The surface this nanobody covers on its target, a DUF2190 family protein from an Anaerolineae bacterium, is a patch of largely hydrophobic strands, along with loops and a little helix.

Target sequence: MSDLNITAASVVPADTSTTIARGTAGGSITAGQVVYADPADNYRIKPAQATDEDEANNVVGIALNGAYSGQPIAYATSGDVTFNSAFTAASLYVLSGENAGGIAPSADLDDSTNTWYGVVLGIATSATNLRLGITKSGAKNP

Starting nanobody: EVQLVESGGGVVQPGGSLRLSCVASRIIYGQLFMAWYRQTPGNQRDWLATIISDEIIAYADSVKGRFTVSRDNAKNTVYLQMNSLRPEDTALYYCRDLLYGYWGQGTLVTVSS

The predicted pose of the binder on its target:
């Protein structure tokens, strides 16, 4: 199991170039989780998991604060996001199929027993920073 | 799996330019997520550049301003434009698929008088 160990208190926009959107949480969220906007629930923001096609296709970004359902949530949509030291520089990261909101190394897509819908999140520019480049493939892992 | 074939290497004088190509046997998720590395004898492969979209690109400090990565998803091809080449750029150049980590066989670049 290769999901990154994210410390919510460490998660911040890396600089002023980070694009931040805001919404209403539709479930329990911690900072650093990958989130989607649920069209079936007034576009409320929820943790996304790669095993669900609708969640994967509606990923919008990385949560920047914790929230419970009904509370305000901010999330990064582009630019760089700073985390704890959880990344390998130069590596590609994807939405996890293991845990809702999880971030996984791209090699975890090579899972012969489980279906993941591919969502590329971005590249690590250092051990602490992810440069977002969210690509929603609409396709299952090979 | 993805098979990767690099080409475009050769012998060039200092200050010259080369354009390397990396052709992938197929494209996964409609996009190429690729990196370029190089290797000199007796050393580990050094990361040079990564591209995950036309706008999301990163370069190693040693090549910033001299090397440019680009891609053509319709041709399953990633390019490395290398300008202002120096003798220390002599190496075997590899592309790498970032999704699953496959490597090509490499293409040799020699920069010498």
């Amino acid at each position: 199991m290769s999901d990154l160990n994210i410390t919510a208190a460490s998660v911040v926009p890396a600089d002023t170039s980070t694009t931040i959107a805001r919404g209403t949480a539709g479930g329990s969220i911690t900072a650093g989780q990958v989130v989607y906007a649920d069209p079936a629930d007034n576009y409320r923001i929820k943790p996304a998991q790669a095993t669900d096609e609708d969640e994967a296709n509606n990923v919008v970004g990385i949560a920047l604060n914790g929230a419970y359902s009904g509370q305000p949530i901010a999330y990064a949509t582009s630019g760089d996001v700073t985390f704890n030291s959880a990344f390998t520089a130069a590596s590609l990261y994807v939405l996890s199929g293991e845990n809702a909101g999880g971030i996984a190394p791209s090699a975890d897509l090579d899972d012969s027993t489980n279906t993941w819908y591919g969502v590329v999140l971005g590249i690590a520019t250092s051990a602490t920073n992810l440069r977002l480049g969210i690509t929603k493939s609409g396709a299952k892992n090979p | 799996e993805v098979q990767l074939v690099e080409s475009g290497g050769g012998v060039v004088q200092p200050g010259g330019s080369l354009r390397l190509s990396c052709v992938a046997s197929r494209i996964i998720y409609g996009q190429l997520f690729m990196a370029w590395y190089r290797q000199t004898p007796g050393n580990q492969r050094d990361w040079l550049a990564t591209i995950i979209s036309d706008e999301i690109i990163a370069y190693a400090d040693s090549v910033k301003g001299r090397f440019t990565v680009s891609r053509d998803n319709a041709k399953n091809t990633v390019y490395l434009q290398m300008n202002s080449l120096r003798p220390e750029d002599t190496a075997l150049y590899y592309c790498r698929d970032l999704l699953y980590g496959y490597w090509g066989q490499g293409t040799l670049v020699t920069v010498s008088s």

All structures and outcomes here are computed, and none has been checked by experiment. Numbering is sequential along each chain, not by an antibody scheme. Every change is made to the binder, and each mutant is built on and compared with the best design so far, called the template.

Problem: R26F and L98I alter Arg26 in CDR1, which has no steady target contact, and Leu98 in CDR3, which rests on target Leu92 and makes a backbone hydrogen bond to target Ser106. How does this mutant fare?

Solution: It fares far worse in prediction, with no reliable binding pose. The damage cannot be assigned to either change alone.

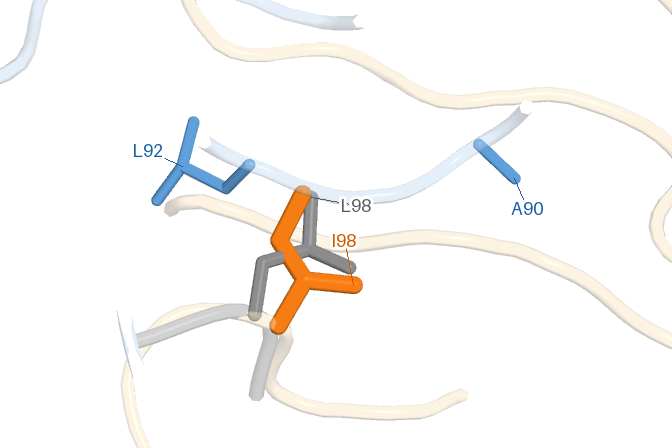
L98I near target Ala90 and Leu92, with the old side chain gray, the new one orange and target residues blue. These views use one predicted model apiece and draw its polar contacts as dashes; the text follows the consensus of the predictions, so the two can differ.

Problem: Y29H replaces a CDR1 tyrosine lying against target Leu109, Gly118, Ser137 and Ala139. Does the mutant bind more or less avidly?

Solution: Less avidly, the prediction suggests. His29 keeps only target Ser137, and CDR3 loses contacts too. The smaller, more polar ring probably cannot span this patch.

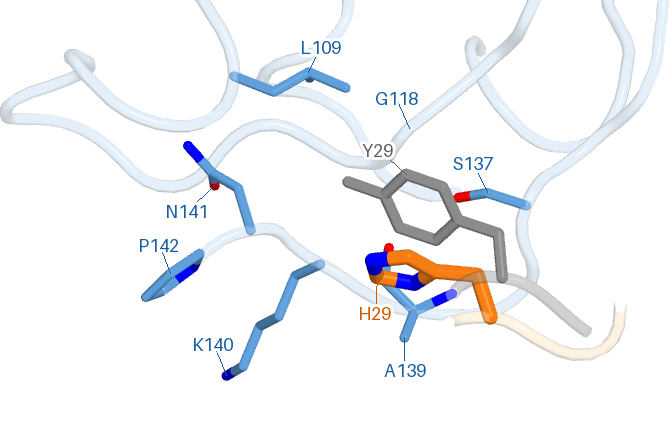
Y29H with target Leu109, Gly118, Ser137 and Ala139.

Problem: I28A, Q31P and L99H come together. In CDR1, Ile28 grazes target Pro142 and Gln31 touches target Thr135. In CDR3, Leu99 meets target Leu92, and its backbone hydrogen-bonds to target Ser106 and Ala107. Would this mutant bind less well?

Solution: Yes, predicted binding is far weaker, and the pose is uncertain. Proline may distort CDR1, or histidine may suit the hydrophobic contact poorly.

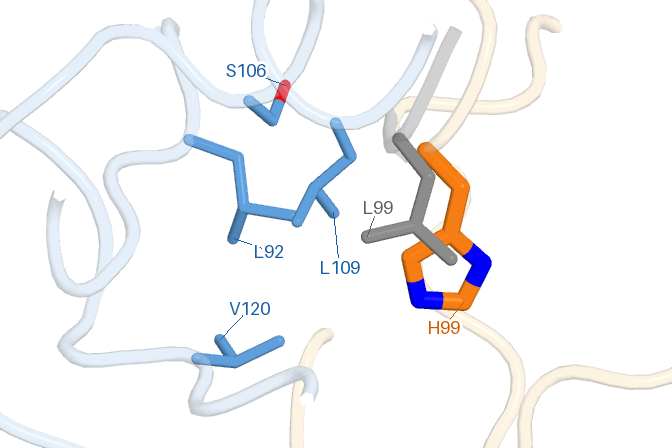
L99H, laid onto the template's pose, with target Leu92, Ser106, Leu109 and Val120.

Problem: L98F enlarges the CDR3 leucine that sits on target Leu92. How does binding compare with the template's?

Solution: It is predicted to be far weaker. No dependable pose emerges, perhaps because this spot needs leucine's particular shape as well as its hydrophobicity.

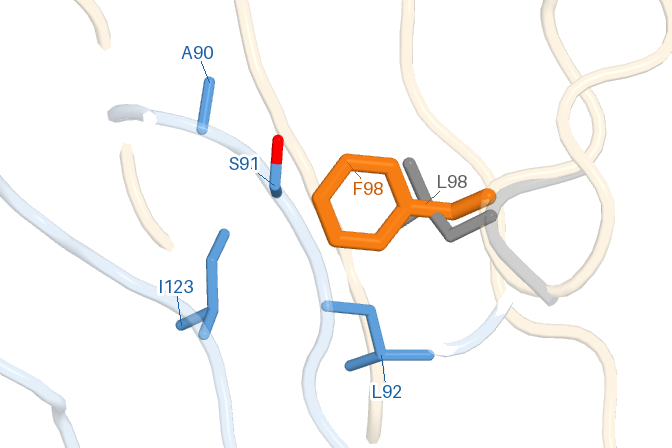
L98F with target Ala90, Ser91, Leu92 and Ile123.

Problem: R26D reverses the charge of binder Arg26, which makes no lasting contact with the target. Is affinity left intact?

Solution: No, predicted affinity drops. Asp26 has no steady contact either. Binder Phe33 and Leu99 now reach target Ser137, while contacts with target Gly118, Ser106 and Pro142 are lost, suggesting an indirect shift in the fit.

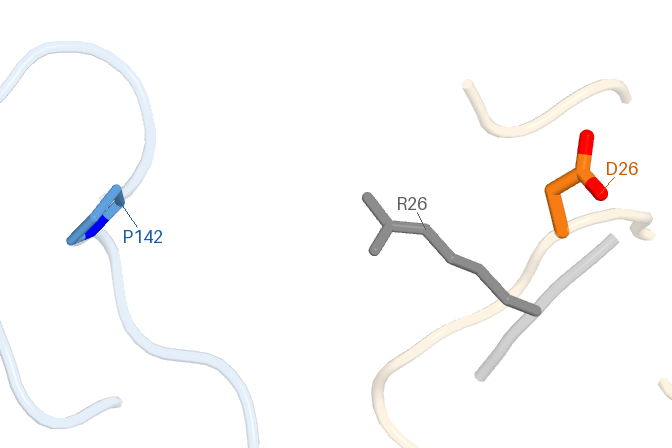
R26D with target Pro142.

Problem: F33W, L99M and Y100D span CDR1 and CDR3. Binder Phe33 covers target Leu92, Val120 and Thr135, binder Leu99 shares that Leu92, and binder Tyr100 meets target Leu109, Asp110 and Pro142. How does the mutant fare?

Solution: Far worse, by prediction, with no convincing placement. Tryptophan may crowd the strands, though its effect is not isolated.

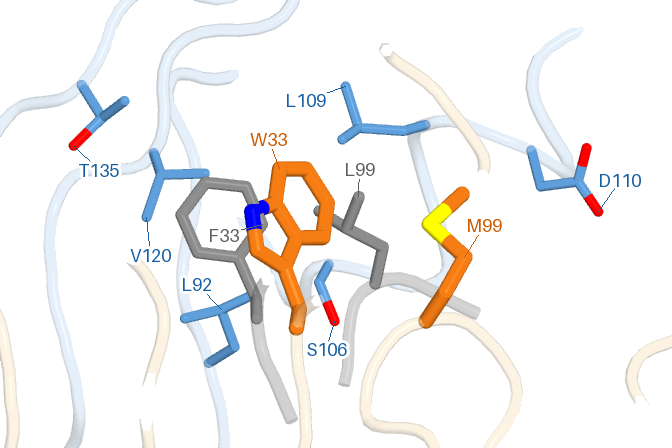
F33W and L99M with target Leu92, Ser106, Val120 and Thr135.

Problem: Y29F, F33V and I52M alter the CDR1 rings on target Leu109 and Val120, and a CDR2 isoleucine touching target Leu92, Gly122 and Ile123. Is binding more or less avid?

Solution: Less avid, as modelled, and the pose is unreliable. Shrinking binder Phe33 might leave a gap, but any of the changes could contribute.

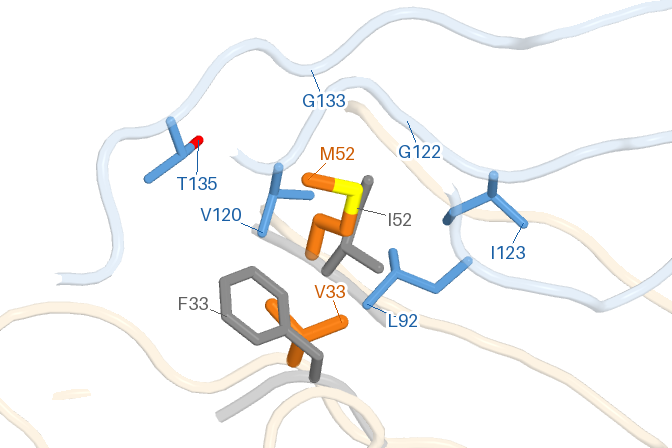
I52M and F33V with target Leu92, Val120, Gly122 and Ile123.

Problem: Y100D, now alone, replaces the CDR3 ring beside target Leu109, Asp110 and Pro142. Would this mutant bind less well?

Solution: No, it is expected to bind about as well, although Asp100 sits near the like charge of target Asp110 and binder Leu99 loses its hydrogen bond to target Ser106. The ring seems dispensable, but the template stays unchanged.

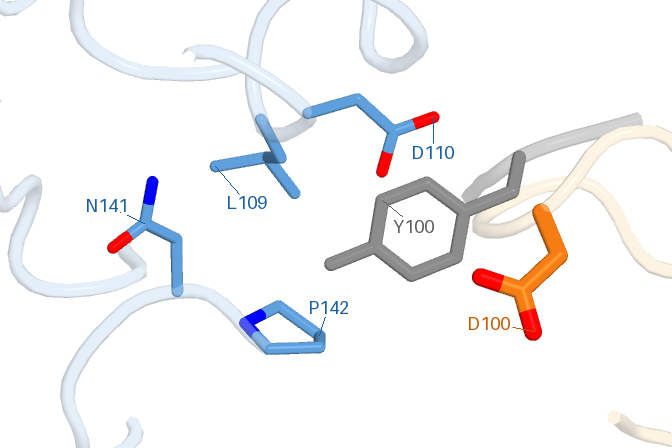
Y100D with target Leu109, Asp110 and Pro142.

Problem: I57V, L98V and L99K alter Ile57 in CDR2, whose backbone hydrogen-bonds to target Arg131, and both CDR3 leucines on target Leu92. How does the mutant bind?

Solution: Far more weakly than the template, in a prediction that settles on no clear pose. A shorter side chain and a new charge plausibly spoil the hydrophobic cluster.

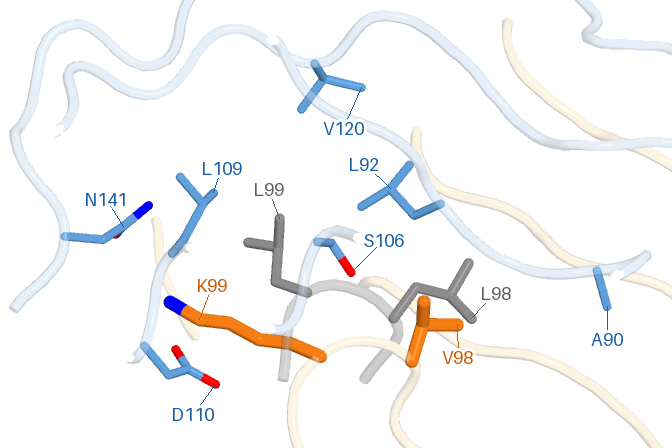
L99K and L98V with target Ala90, Leu92 and Ser106.

Problem: F33H, L99D and Y100V replace two binder residues on target Leu92 and the tyrosine by target Pro142. Does affinity survive?

Solution: No, computed affinity falls steeply, and no trustworthy pose remains. Burying polar histidine and charged aspartate against hydrophobic strands is probably costly.

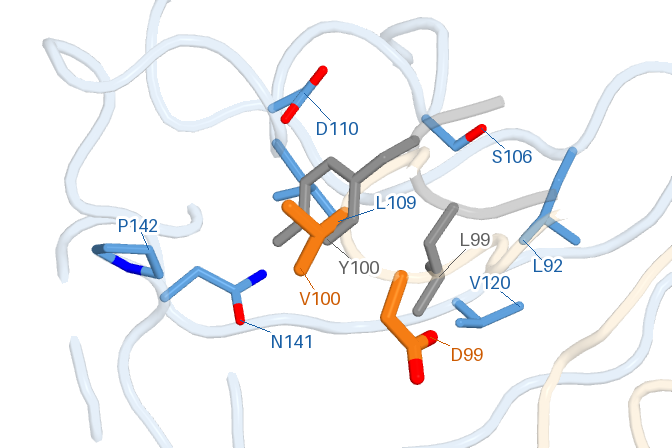
L99D and Y100V with target Leu92, Asp110 and Pro142.

Problem: I56T puts a hydroxyl into CDR2, where isoleucine leans on target Arg131 and Gly133. How does this mutant fare?

Solution: It fares better in prediction and becomes the template. Thr56 keeps both contacts and adds a hydrogen bond to the backbone of target Leu132. Threonine, branched like isoleucine, likely preserves the fit while satisfying a polar backbone group.

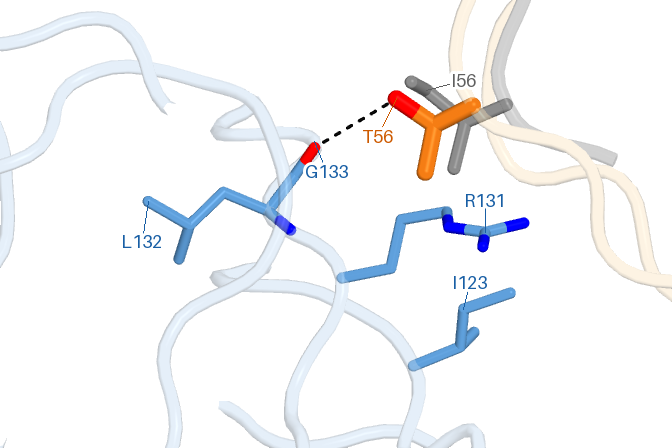
I56T with target Arg131, Leu132 and Gly133.

Problem: I57T changes the next CDR2 residue, which holds target Arg131 through a backbone hydrogen bond. Does the mutant bind more or less avidly?

Solution: More avidly, as computed, so the change is kept. The backbone bond persists, and binder Tyr29 regains a contact with target Leu109. The local contacts do not explain the gain.

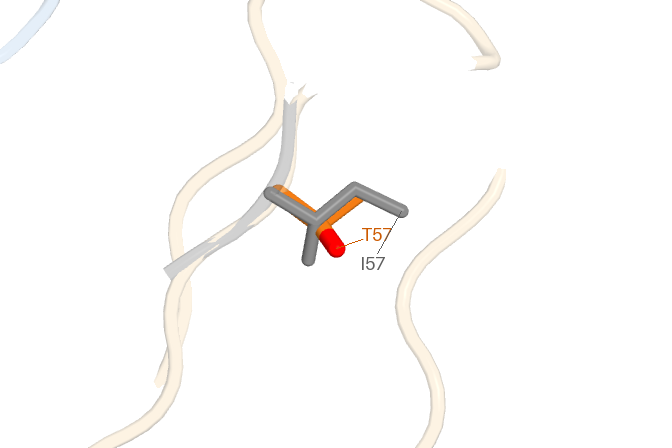
I57T, with no target residue near enough to draw.

Problem: Y29W, Q31R and S53P alter the CDR1 tyrosine between target Leu109 and Ala139, the binder glutamine on target Thr135, and a CDR2 serine without steady contact. Would the mutant bind less well?

Solution: No, it is predicted to bind better, and all three changes carry forward. Trp29 reaches target Pro142 and hydrogen-bonds to the backbone of target Lys140. Arg31 stays on target Thr135, which Pro53 brushes. Binder Asp54 takes over target Gly133 from binder Thr56, while binder Ile52 leaves target Leu92 and Gly122. Tryptophan's broad ring and NH donor may help, as may proline's stiffness.

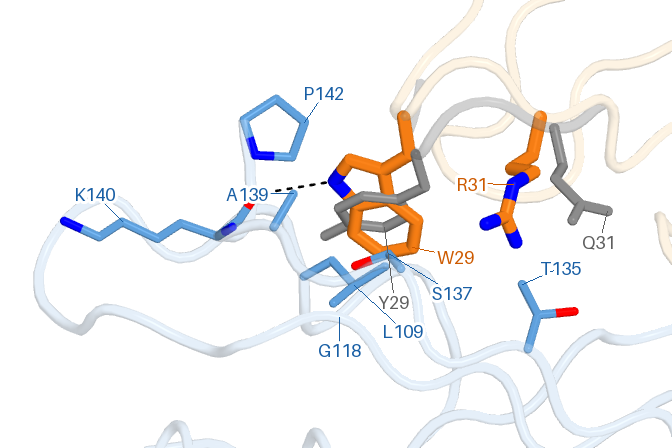
Y29W and Q31R with target Leu109, Thr135, Lys140 and Pro142.

Problem: E55G and Y100L replace a CDR2 glutamate with no stable contact and the CDR3 tyrosine on target Leu109, Asp110 and Pro142. How does binding compare?

Solution: It is modelled as tighter, making this the new template. Gly55 has no steady contact, Leu100 touches only target Pro142, and binder Pro53 settles onto target Thr135. Glycine may ease the CDR2 turn, but neither change is tested alone.

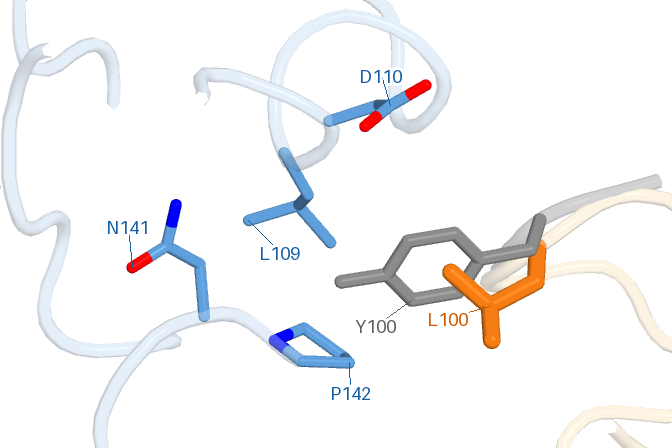
Y100L with target Leu109, Asp110 and Pro142.

Problem: P53I and L98D replace the CDR2 proline on target Thr135 and a CDR3 leucine on target Leu92. Is affinity preserved?

Solution: No, predicted affinity drops sharply, and the binder cannot be placed with confidence. A charge against target Leu92 is a likely liability, though losing proline may add to it.

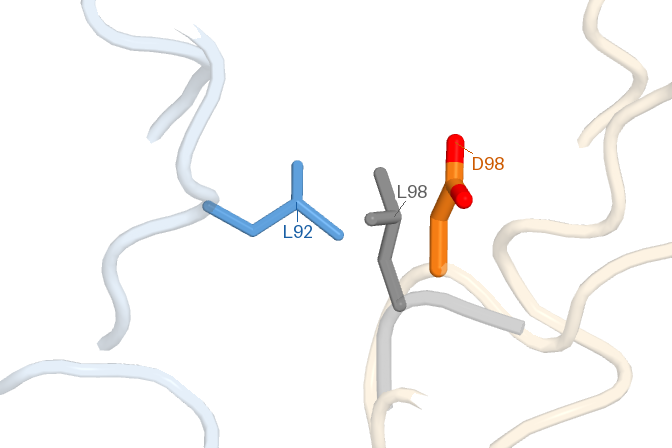
L98D with target Leu92.

Problem: A58L enlarges a CDR2 alanine that just skims target Ile123, Thr125 and Arg131. How does the mutant fare?

Solution: Far worse, in prediction, even though Leu58 presses against target Ile123 and Thr125. The contacts give no clear reason, but extra bulk may hinder the seating of CDR2.

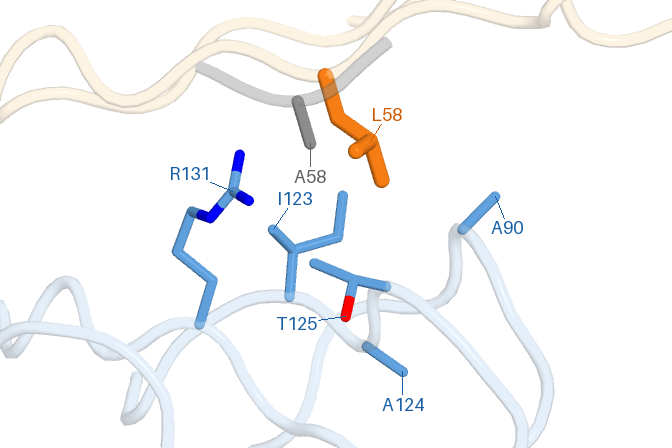
A58L with target Ile123, Thr125 and Arg131.

Problem: P53T changes only the CDR2 proline resting on target Thr135. Is binding more or less avid?

Solution: Less avid, the prediction indicates. Thr53 still touches target Thr135, so proline's value may lie in shaping the loop.

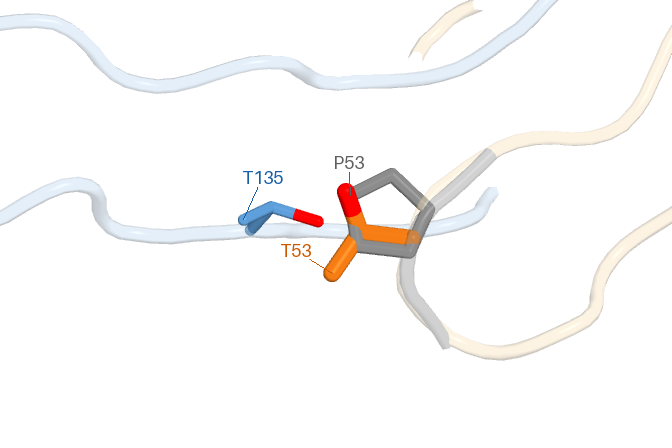
P53T with target Thr135.

The best design carries Y29W, Q31R, S53P, E55G, I56T, I57T and Y100L. It is predicted to bind far better than the starting nanobody, with a confidently modelled interface.

Final sequence: EVQLVESGGGVVQPGGSLRLSCVASRIIWGRLFMAWYRQTPGNQRDWLATIIPDGTTAYADSVKGRFTVSRDNAKNTVYLQMNSLRPEDTALYYCRDLLLGYWGQGTLVTVSS

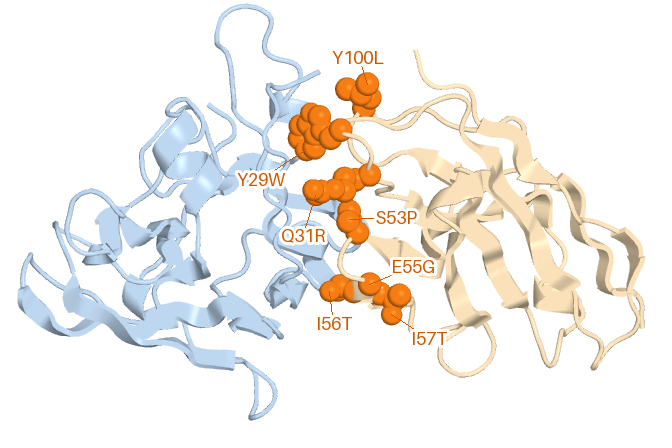
The final complex, with the target pale blue, the binder pale orange and side chains that differ from the start as orange spheres.

For this target, the predictions favor a hydrophobic core of binder Phe33, Leu98 and Leu99 around target Leu92, flanked by binder Trp47 on target Ala90 and binder Thr50 on target Ile123. Every mutant that alters the core does worse, though only L98F tests such a change alone. Binder position 29 appears to want a large aromatic side chain, bridging target Leu109 and the loop near the target's end.

In CDR2, the predictions favor proline at 53, threonines at 56 and 57 beside target Arg131, and a small residue at 58. The hydrogen bond first made by binder Thr56 is absent from the final model, so it may not be essential. Binder position 100 needs no aromatic ring. The changes to avoid, on these predictions, are charged or reshaped side chains in the core, aspartate at 26, histidine at 29 and extra bulk at 58.